The target was the endodeoxyribonuclease RusA from unclassified Caudoviricetes.

Target sequence: MTKVKFDIAGQVPSKKNNKRILKNSRTGKMFIASSEKFNEWHNQSMMDLCFRLNKDRGIFRDKQVEIELTFYNSDNRRHDLDNMTSSVLDLLVDAEFIDDDCCRVVSKVTVIFGGVDRQAPRVEVEINSVERK

Starting minibinder sequence: MSEKDKKLKRTFKKFVKQVRNYLKENNKDYDLKVYVEKDDNGNFKYILIVIVKDDDGDRIVFMVVIFYDGSKIKEFYKVYSADDDQ

A model of the two together, with the target as the first chain:
Amino acid sequence: MTKVKFDIAGQVPSKKNNKRILKNSRTGKMFIASSEKFNEWHNQSMMDLCFRLNKDRGIFRDKQVEIELTFYNSDNRRHDLDNMTSSVLDLLVDAEFIDDDCCRVVSKVTVIFGGVDRQAPRVEVEINSVERK
Amino acid sequence: MSEKDKKLKRTFKKFVKQVRNYLKENNKDYDLKVYVEKDDNGNFKYILIVIVKDDDGDRIVFMVVIFYDGSKIKEFYKVYSADDDQ
């Protein structure tokens, strides 16, 4: 039974929003806002997982896991737990902390809203290996 | 240079800036290299390679390729220990 616990800094964004063309009222310029925030968070988190937590990468290779996620938001605005969970699972796959996010690999996901923490928005991650079922 | 190509280059430059800021803020001993390639279809691929020596003396190689897959910009990551290079 292997257990790893760590946190990922920052407000967890939605991985993908519907395309929303936003017009800057001062310049008239059109842009897509939410995907840029996701890319910034994902890149920052990849570096943190790969450089700070590199020794924890790969320890769940070829293993089935259970994952617990506790989210601390930066504000009281709408943040959907399922969208944030998707962002984190994709990150964990990309950083090779888990093999895949399909149910053959991730047999249980517990998602908890931990409240608002304006000074330290984050997600706290716990990954446990399970006995083969 | 097309608008598509300019957007890809700008996206890559933002990515490199973010990586460089992270490495400076964390006082990492690092080497950073940037490459640009064209594939057989004339599409650009931008490649970032970062080699970091961690506190235990291990080399960590972080590679990112940024490119268009159809109409969407995609990232491909490869991370490994430099021990695999020998």
């Amino acid at each position: 039974m292997t257990k790893v616990k760590f946190d990922i800094a920052g407000q967890v964004p939605s991985k993908k929003n519907n395309k929303r063309i936003l017009k800057n009222s001062r310049t008239g310029k059109m842009f897509i806002a939410s995907s840029e925030k996701f890319n910034e968070w994902h890149n920052q988190s990849m570096m943190d997982l790969c450089f700070r937590l590199n020794k924890d990468r790969g320890i769940f290779r070829d293993k089935q896991v259970e994952i617990e996620l506790t989210f601390y938001n930066s504000d009281n605005r709408r943040h959907d737990l399922d969208n944030m969970t998707s962002s984190v699972l994709d990150l964990l796959v990309d950083a090779e902390f888990i093999d895949d996010d399909c149910c053959r690999v991730v047999s249980k996901v517990t998602v908890i809203f931990g409240g608002v923490d304006r000074q330290a928005p984050r997600v706290e991650v716990e990954i446990n290996s399970v006995e083969r079922k | 240079m097309s608008e598509k190509d300019k957007k890809l280059k700008r996206t890559f430059k933002k990515f490199v800036k973010q990586v460089r800021n992270y490495l400076k803020e964390n006082n990492k001993d690092y080497d950073l290299k940037v490459y640009v390639e064209k594939d057989d279809n004339g599409n650009f691929k931008y490649i970032l390679i970062v080699i970091v020596k961690d506190d235990d003396g291990d080399r960590i190689v972080f590679m990112v390729v940024i490119f268009y897959d159809g109409s969407k910009i995609k990232e491909f990551y490869k991370v490994y220990s430099a021990d695999d290079d020998q």

All structures and effects on binding described here were computed, and none was measured in an experiment.

The first design made Q18Y, V19L, F62Y and E75Y in the starting binder, the initial template. Gln18 had hydrogen-bonded to the target's Glu40 backbone and Asn43, Val19 had touched target Met47, and Glu75 had grazed target Asn39. Phe62, on the binder's third strand, had covered Met46, Met47, Cys50 and Phe51 of a target helix. Computed binding went down sharply, and the edits were dropped. No reliable complex emerged. A hydroxyl at position 62 may have suited that nonpolar patch poorly, but the four effects could not be separated.

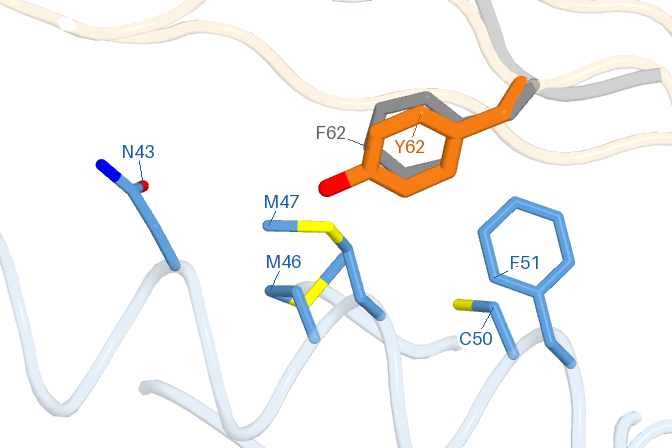
F62Y, with the old side chain gray, the new one orange, and target Asn43, Met46, Met47, Cys50 and Phe51 blue. These views use one predicted model apiece and draw its polar contacts as dashes; only those that persist from model to model count as bonds in the text.

The next design combined F15H, D56L, Y77R and V79Q. Phe15 had rested on target Asn43, and Asp56 had formed a salt bridge with target Lys55. On the binder's fourth strand, Tyr77 had met target His42 and Met46, and Val79 target Cys50 and Arg57. This design greatly underperformed the template in silico and was set aside. Its position on the target was uncertain, perhaps because polar side chains had replaced those covering the methionine and cysteine.

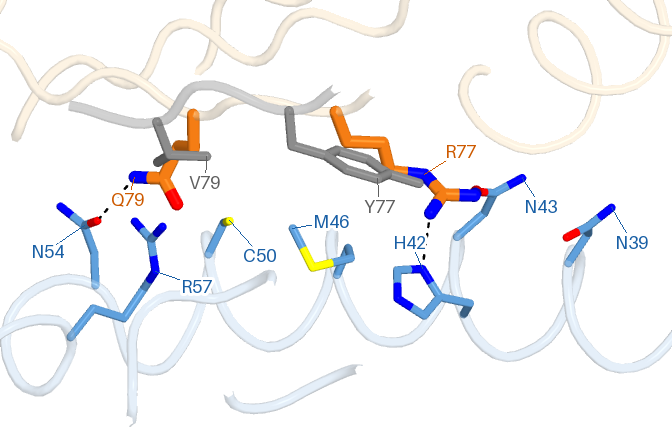
Y77R and V79Q beside target His42, Met46, Cys50 and Arg57.

S71N and S81N replaced a loop serine without lasting contacts and a fourth-strand serine that only brushed target Asn54. The predicted effect was positive, and this design became the template. Asn81 hydrogen-bonded to target Asn54 while Asn71 stayed free, so the longer reach of the amide at 81 was the likelier explanation, though it was not tested alone.

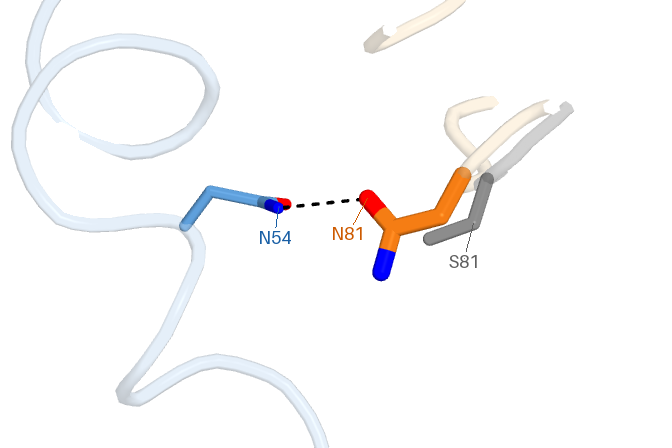
S81N beside target Asn54.

F15L, V19A, I60V and D69E came next. Phe15 and Val19, in the binder's first helix, had lain against target Asn43 and Met47 respectively, and Ile60 against target Phe51 and Asn54. The binder's loop residue Asp69 had no regular partner. The design was expected to be a weaker binder and was not kept. Val60 retained its neighbors and added target Cys50, but Ala19 scarcely reached target Met47, and binder Gln18 lost target Asn43. Shrinking three nonpolar side chains together probably loosened the fit.

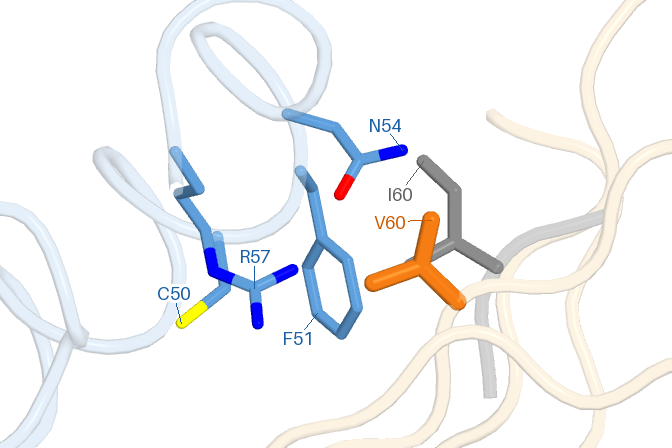
I60V among target Cys50, Phe51, Asn54 and Arg57.

V52A and V79P altered two strand valines. Val52 had touched target Phe51, while Val79 had touched target Cys50 and Arg57, with a hydrogen bond from its backbone to the arginine. Computed binding went down, so the template stood. Ala52 still met target Phe51. Pro79 lay against target Arg57 and Glu96, without the cysteine contact or backbone bond, and binder Tyr77 lost its hydrogen bond to target His42. These losses may have outweighed new contacts made by binder Asp54.

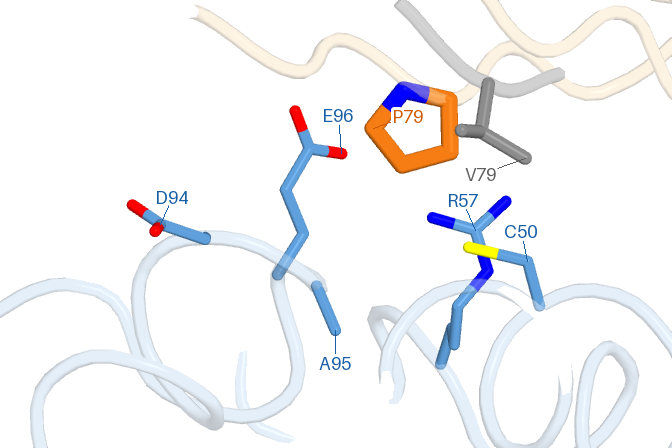
V79P with target Cys50, Arg57, Asp94, Ala95 and Glu96.

E75D and Y77L both fell on the fourth strand. Glu75 had no persistent contact, whereas Tyr77 had hydrogen-bonded to target His42 and leaned on both it and Met46. The predicted effect was strongly negative, and neither edit was retained. The complex could not be modelled with confidence. Leucine lacks both the broad ring and the hydroxyl of tyrosine, which made Y77L the likelier cause.

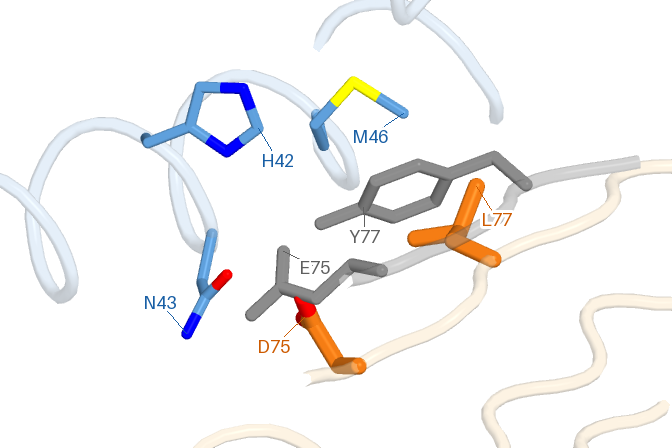
Y77L and E75D near target His42, Asn43 and Met46.

Another design joined K7I, V19A, V50I and V79P. Lys7, in the first helix, had no stable partner, and Val50, on the second strand, had only skimmed target Phe51. Val19 had touched target Met47, and Val79 target Cys50 and Arg57. The design outperformed the template in silico and replaced it. Ile50 now sat against target Phe51, Ala19 kept target Met47, and Ile7 remained unengaged. Pro79 preserved the valine's contacts, backbone bond included, and added target Ala95 and Glu96, while binder Lys78 formed a salt bridge with that glutamate. Fuller nonpolar coverage plausibly helped. V19A and V79P had each appeared in an underperforming design, a reminder that a combined result is no verdict on each edit.

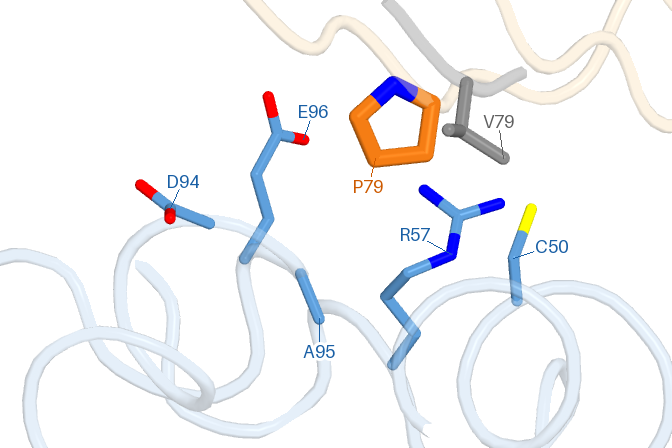
V79P alongside target Cys50, Arg57, Ala95 and Glu96.

I50Y and Y77L were then made in this template, where Ile50 had contacted target Phe51, and Tyr77 target His42, Met46 and Asp94. Computed binding fell steeply, and the pair was discarded. No dependable binding geometry was found. The recurrence of Y77L strengthened the suspicion that Tyr77 mattered, although a bulky tyrosine at 50 could also have crowded the interface.

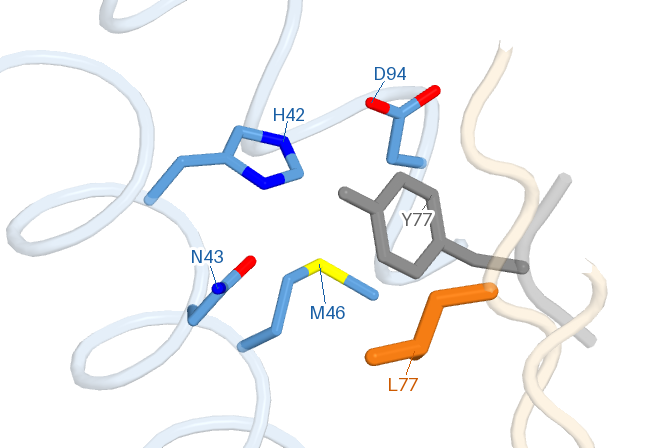
Y77L, laid onto the earlier design's pose, with target His42, Asn43, Met46 and Asp94.

T11S and Y22K changed the first helix. Thr11 had made no lasting contact, but Tyr22 had spanned target Met47, Asp48 and Phe51 and hydrogen-bonded to the aspartate. The result was expected to be a much weaker binder, leaving the template unchanged. Its placement was unresolved. Lysine could in principle pair with target Asp48, but its charge apparently did not make up for an aromatic ring.

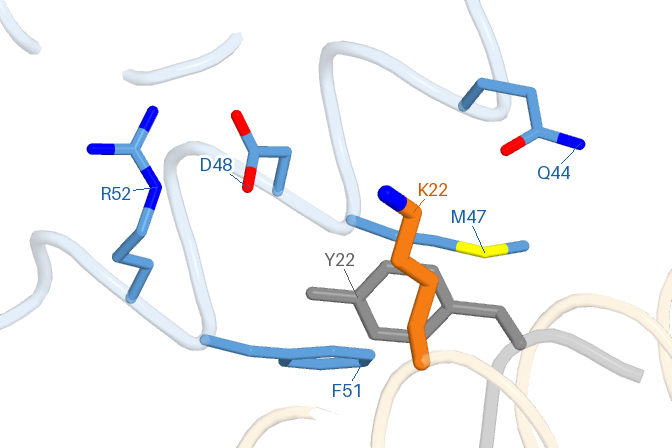
Y22K facing target Met47, Asp48, Phe51 and Arg52.

V52W, F62V, Y77N and P79H ran across the binder's sheet. Val52 had met target Phe51, and Phe62 the nonpolar patch around target Met47. Tyr77 had covered target His42, Met46 and Asp94, and Pro79 target Cys50, Arg57, Ala95 and Glu96. In silico the design underperformed by a wide margin and went no further. With no credible complex and so many contacting residues changed, the loss could not be assigned to one edit.

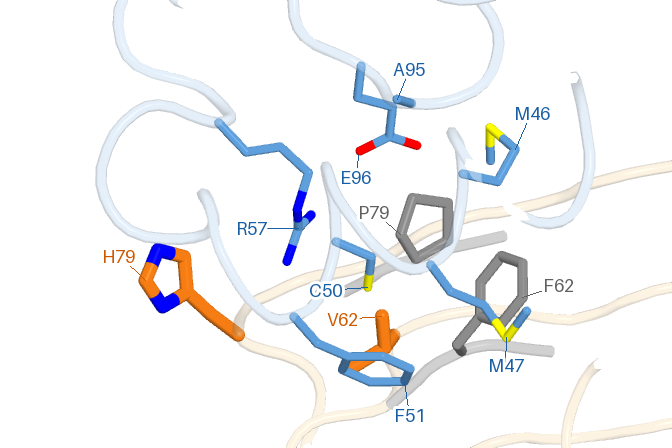
F62V and P79H, laid onto the earlier design's pose, with target Met46, Met47, Cys50, Phe51, Arg57 and Glu96.

E3D and F62L paired an edit near the binder's N-terminus, where Glu3 had no regular partner, with one at the center, where Phe62 had touched target Met46, Met47, Cys50 and Phe51. Computed binding went up substantially, making this the new template. Leu62 kept all those neighbors, and Asp3 hydrogen-bonded to target Ser25, including its backbone. Binder Ile50 reached target Met47 and binder Asp54 bonded to target Asn54, although the binder's Pro79 and Asn81 lost their hydrogen bonds to the target. A smaller but still nonpolar leucine may have let the sheet settle better, and Asp3 may have added an anchor, but neither edit was isolated.

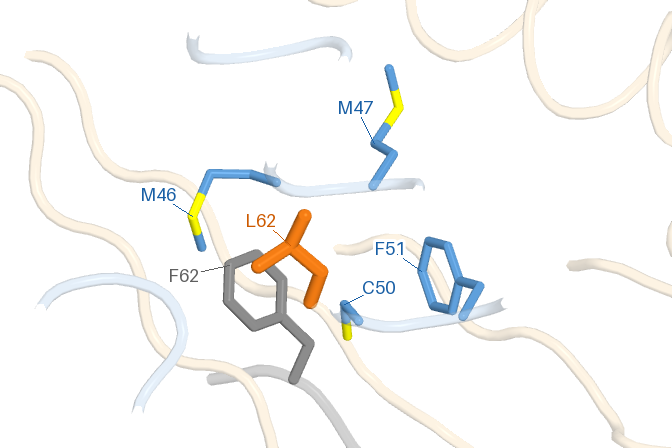
F62L against target Met46, Met47, Cys50 and Phe51.

V52A and I60S shortened two side chains that had shared target Phe51, with Ile60 also touching target Cys50 and Asn54. The predicted effect was large and negative, and the template was kept. The binder no longer had a well-defined placement, probably because alanine and serine offered too little nonpolar surface to the target's phenylalanine.

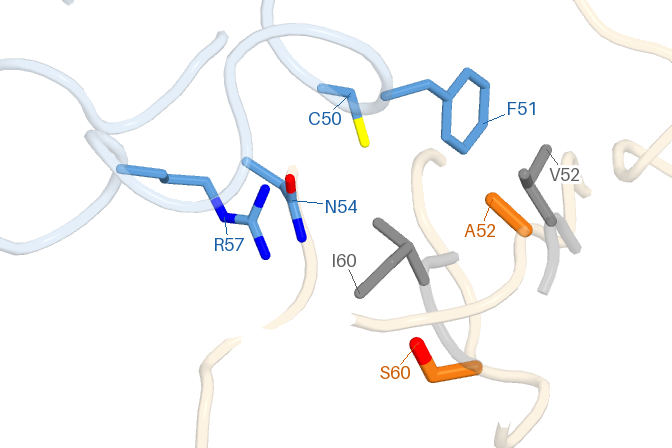
I60S and V52A, laid onto the earlier design's pose, with target Cys50, Phe51, Asn54 and Arg57.

I60S was also combined with K9L. Lys9, in the first helix, had not engaged the target steadily, while Ile60 had lain on target Cys50, Phe51 and Asn54. This design fell far below the template in computed binding and was dropped. Again no trustworthy complex formed. Because binder Val52 was intact this time, suspicion settled on the small, polar serine.

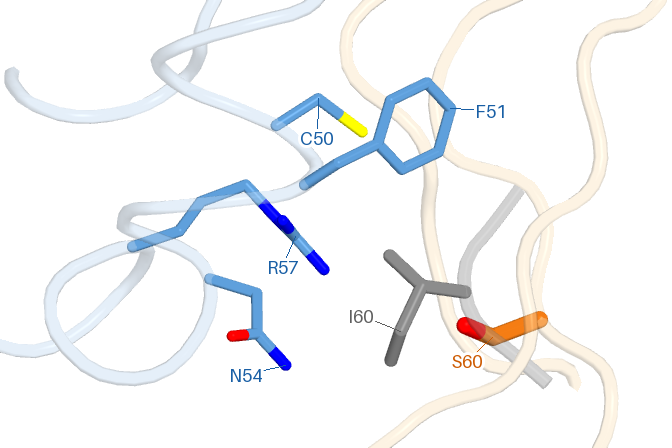
I60S, overlaid on the earlier design's pose, near target Cys50, Phe51, Asn54 and Arg57.

K72E and A82V were loop edits. Lys72 had rested on target Ile32, and Ala82 had no consistent contact. The design underperformed in silico, so neither edit was carried forward. Glu72 kept target Ile32 and formed a salt bridge with target Lys19, Val82 met target Asn54, and binder Arg10 paired with target Glu36. However, the binder's Asp54 and Asp56 lost their polar links to target Asn54 and Lys55. This mixed exchange did not clearly explain the decline.

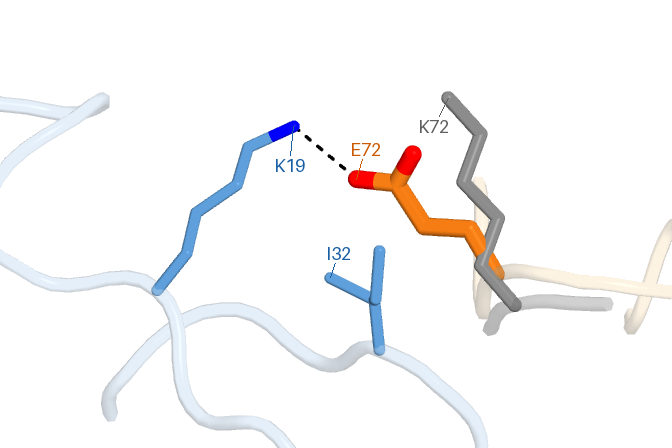
K72E with target Lys19 and Ile32.

D3I, F15L, Y22W and L62Q were tried together. Asp3 had bonded to target Ser25, Phe15 had touched target Asn39 and Asn43, Tyr22 had engaged target Met47 and Asp48, and Leu62 had covered the central nonpolar patch. A far weaker binder was predicted, and the template stayed. The binder shifted on the target, with Ile3 disengaged and Leu15 hardly reaching target Asn43. Trp22 spread onto target Phe51 and Arg52 but lost the bond to Asp48. Gln62 bonded to target Arg57 and left both methionines. Lost hydrogen bonds and a polar amide in the nonpolar center could each have contributed.

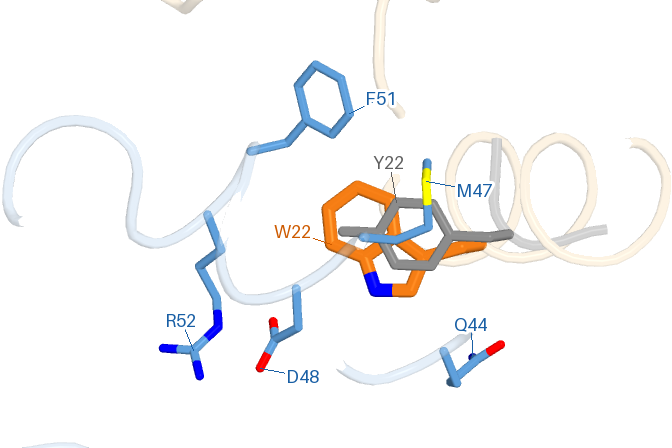
Y22W beside target Met47, Asp48, Phe51 and Arg52.

F15L and I60S replaced the ring that had lain on target Asn39 and Asn43 and the isoleucine that had met target Cys50, Phe51 and Asn54. Computed binding dropped heavily, and the edits were rejected. In a displaced complex, Leu15 kept only target Asn43 and Ser60 had no stable contact. Target Phe51 left the binder's Ile50 and Val52 for its Tyr22, Asn26 and Lys28. Together with the other I60S designs, this suggested that Ile60 helped hold the sheet over that ring.

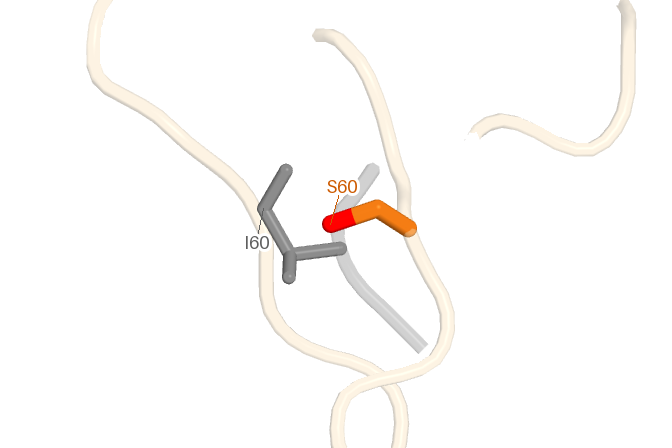
I60S, with the old binder laid onto the new pose and no target residue close enough to be drawn.

The best design overall was the template established by E3D and F62L, which also carried K7I, V19A, V50I, S71N, V79P and S81N. It had a confidently modelled interface and was expected to be a much stronger binder than the starting design.

Final sequence: MSDKDKILKRTFKKFVKQARNYLKENNKDYDLKVYVEKDDNGNFKYILIIIVKDDDGDRIVLMVVIFYDGNKIKEFYKPYNADDDQ

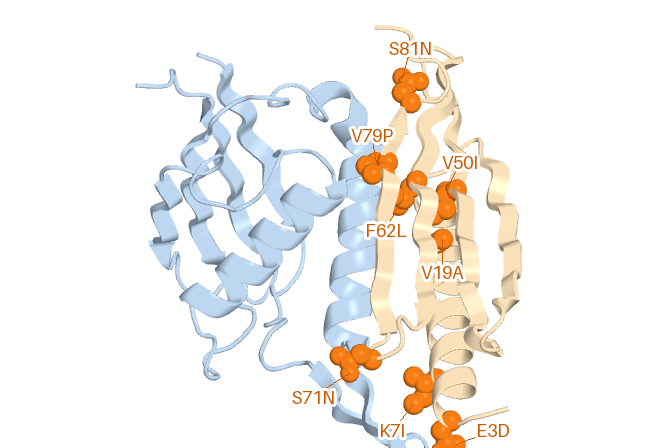
The whole final complex, with the target pale blue, the binder pale orange and side chains that differ from the start as orange spheres.

The predictions favored a binder that covered the target's Met46, Met47, Cys50 and Phe51 with medium-sized aliphatic side chains, here Ile50, Val52, Ile60 and Leu62. Aromatic residues flanked this center: Phe15 on target Asn39 and Asn43, Tyr22 on target Met47 and Asp48, and Tyr77 on target His42, Met46 and Asp94. Pro79 extended the surface to target Ala95 and Glu96, while binder Ile7 and Ile73 met target Phe31, with Ile73 also pairing its backbone with that of target Ile32. Polar binder residues lined the rim, with Asp3, Gln18 and Asp54 hydrogen-bonding to target Ser25, Asn43 and Asn54, and Lys14, Asp56 and Lys78 complementing the charges of target Glu36, Lys55 and Glu96.

Since every design combined edits, preferences at single positions remained inferences. The predictions argued most consistently against serine at binder position 60 and against replacing Tyr77, and more tentatively against replacing Phe15 or Tyr22, polar groups at 62, and large aromatics at 50 or 52. They favored keeping the nonpolar center covered and its flanking rings intact, and did not reliably reward extra salt bridges at the edge.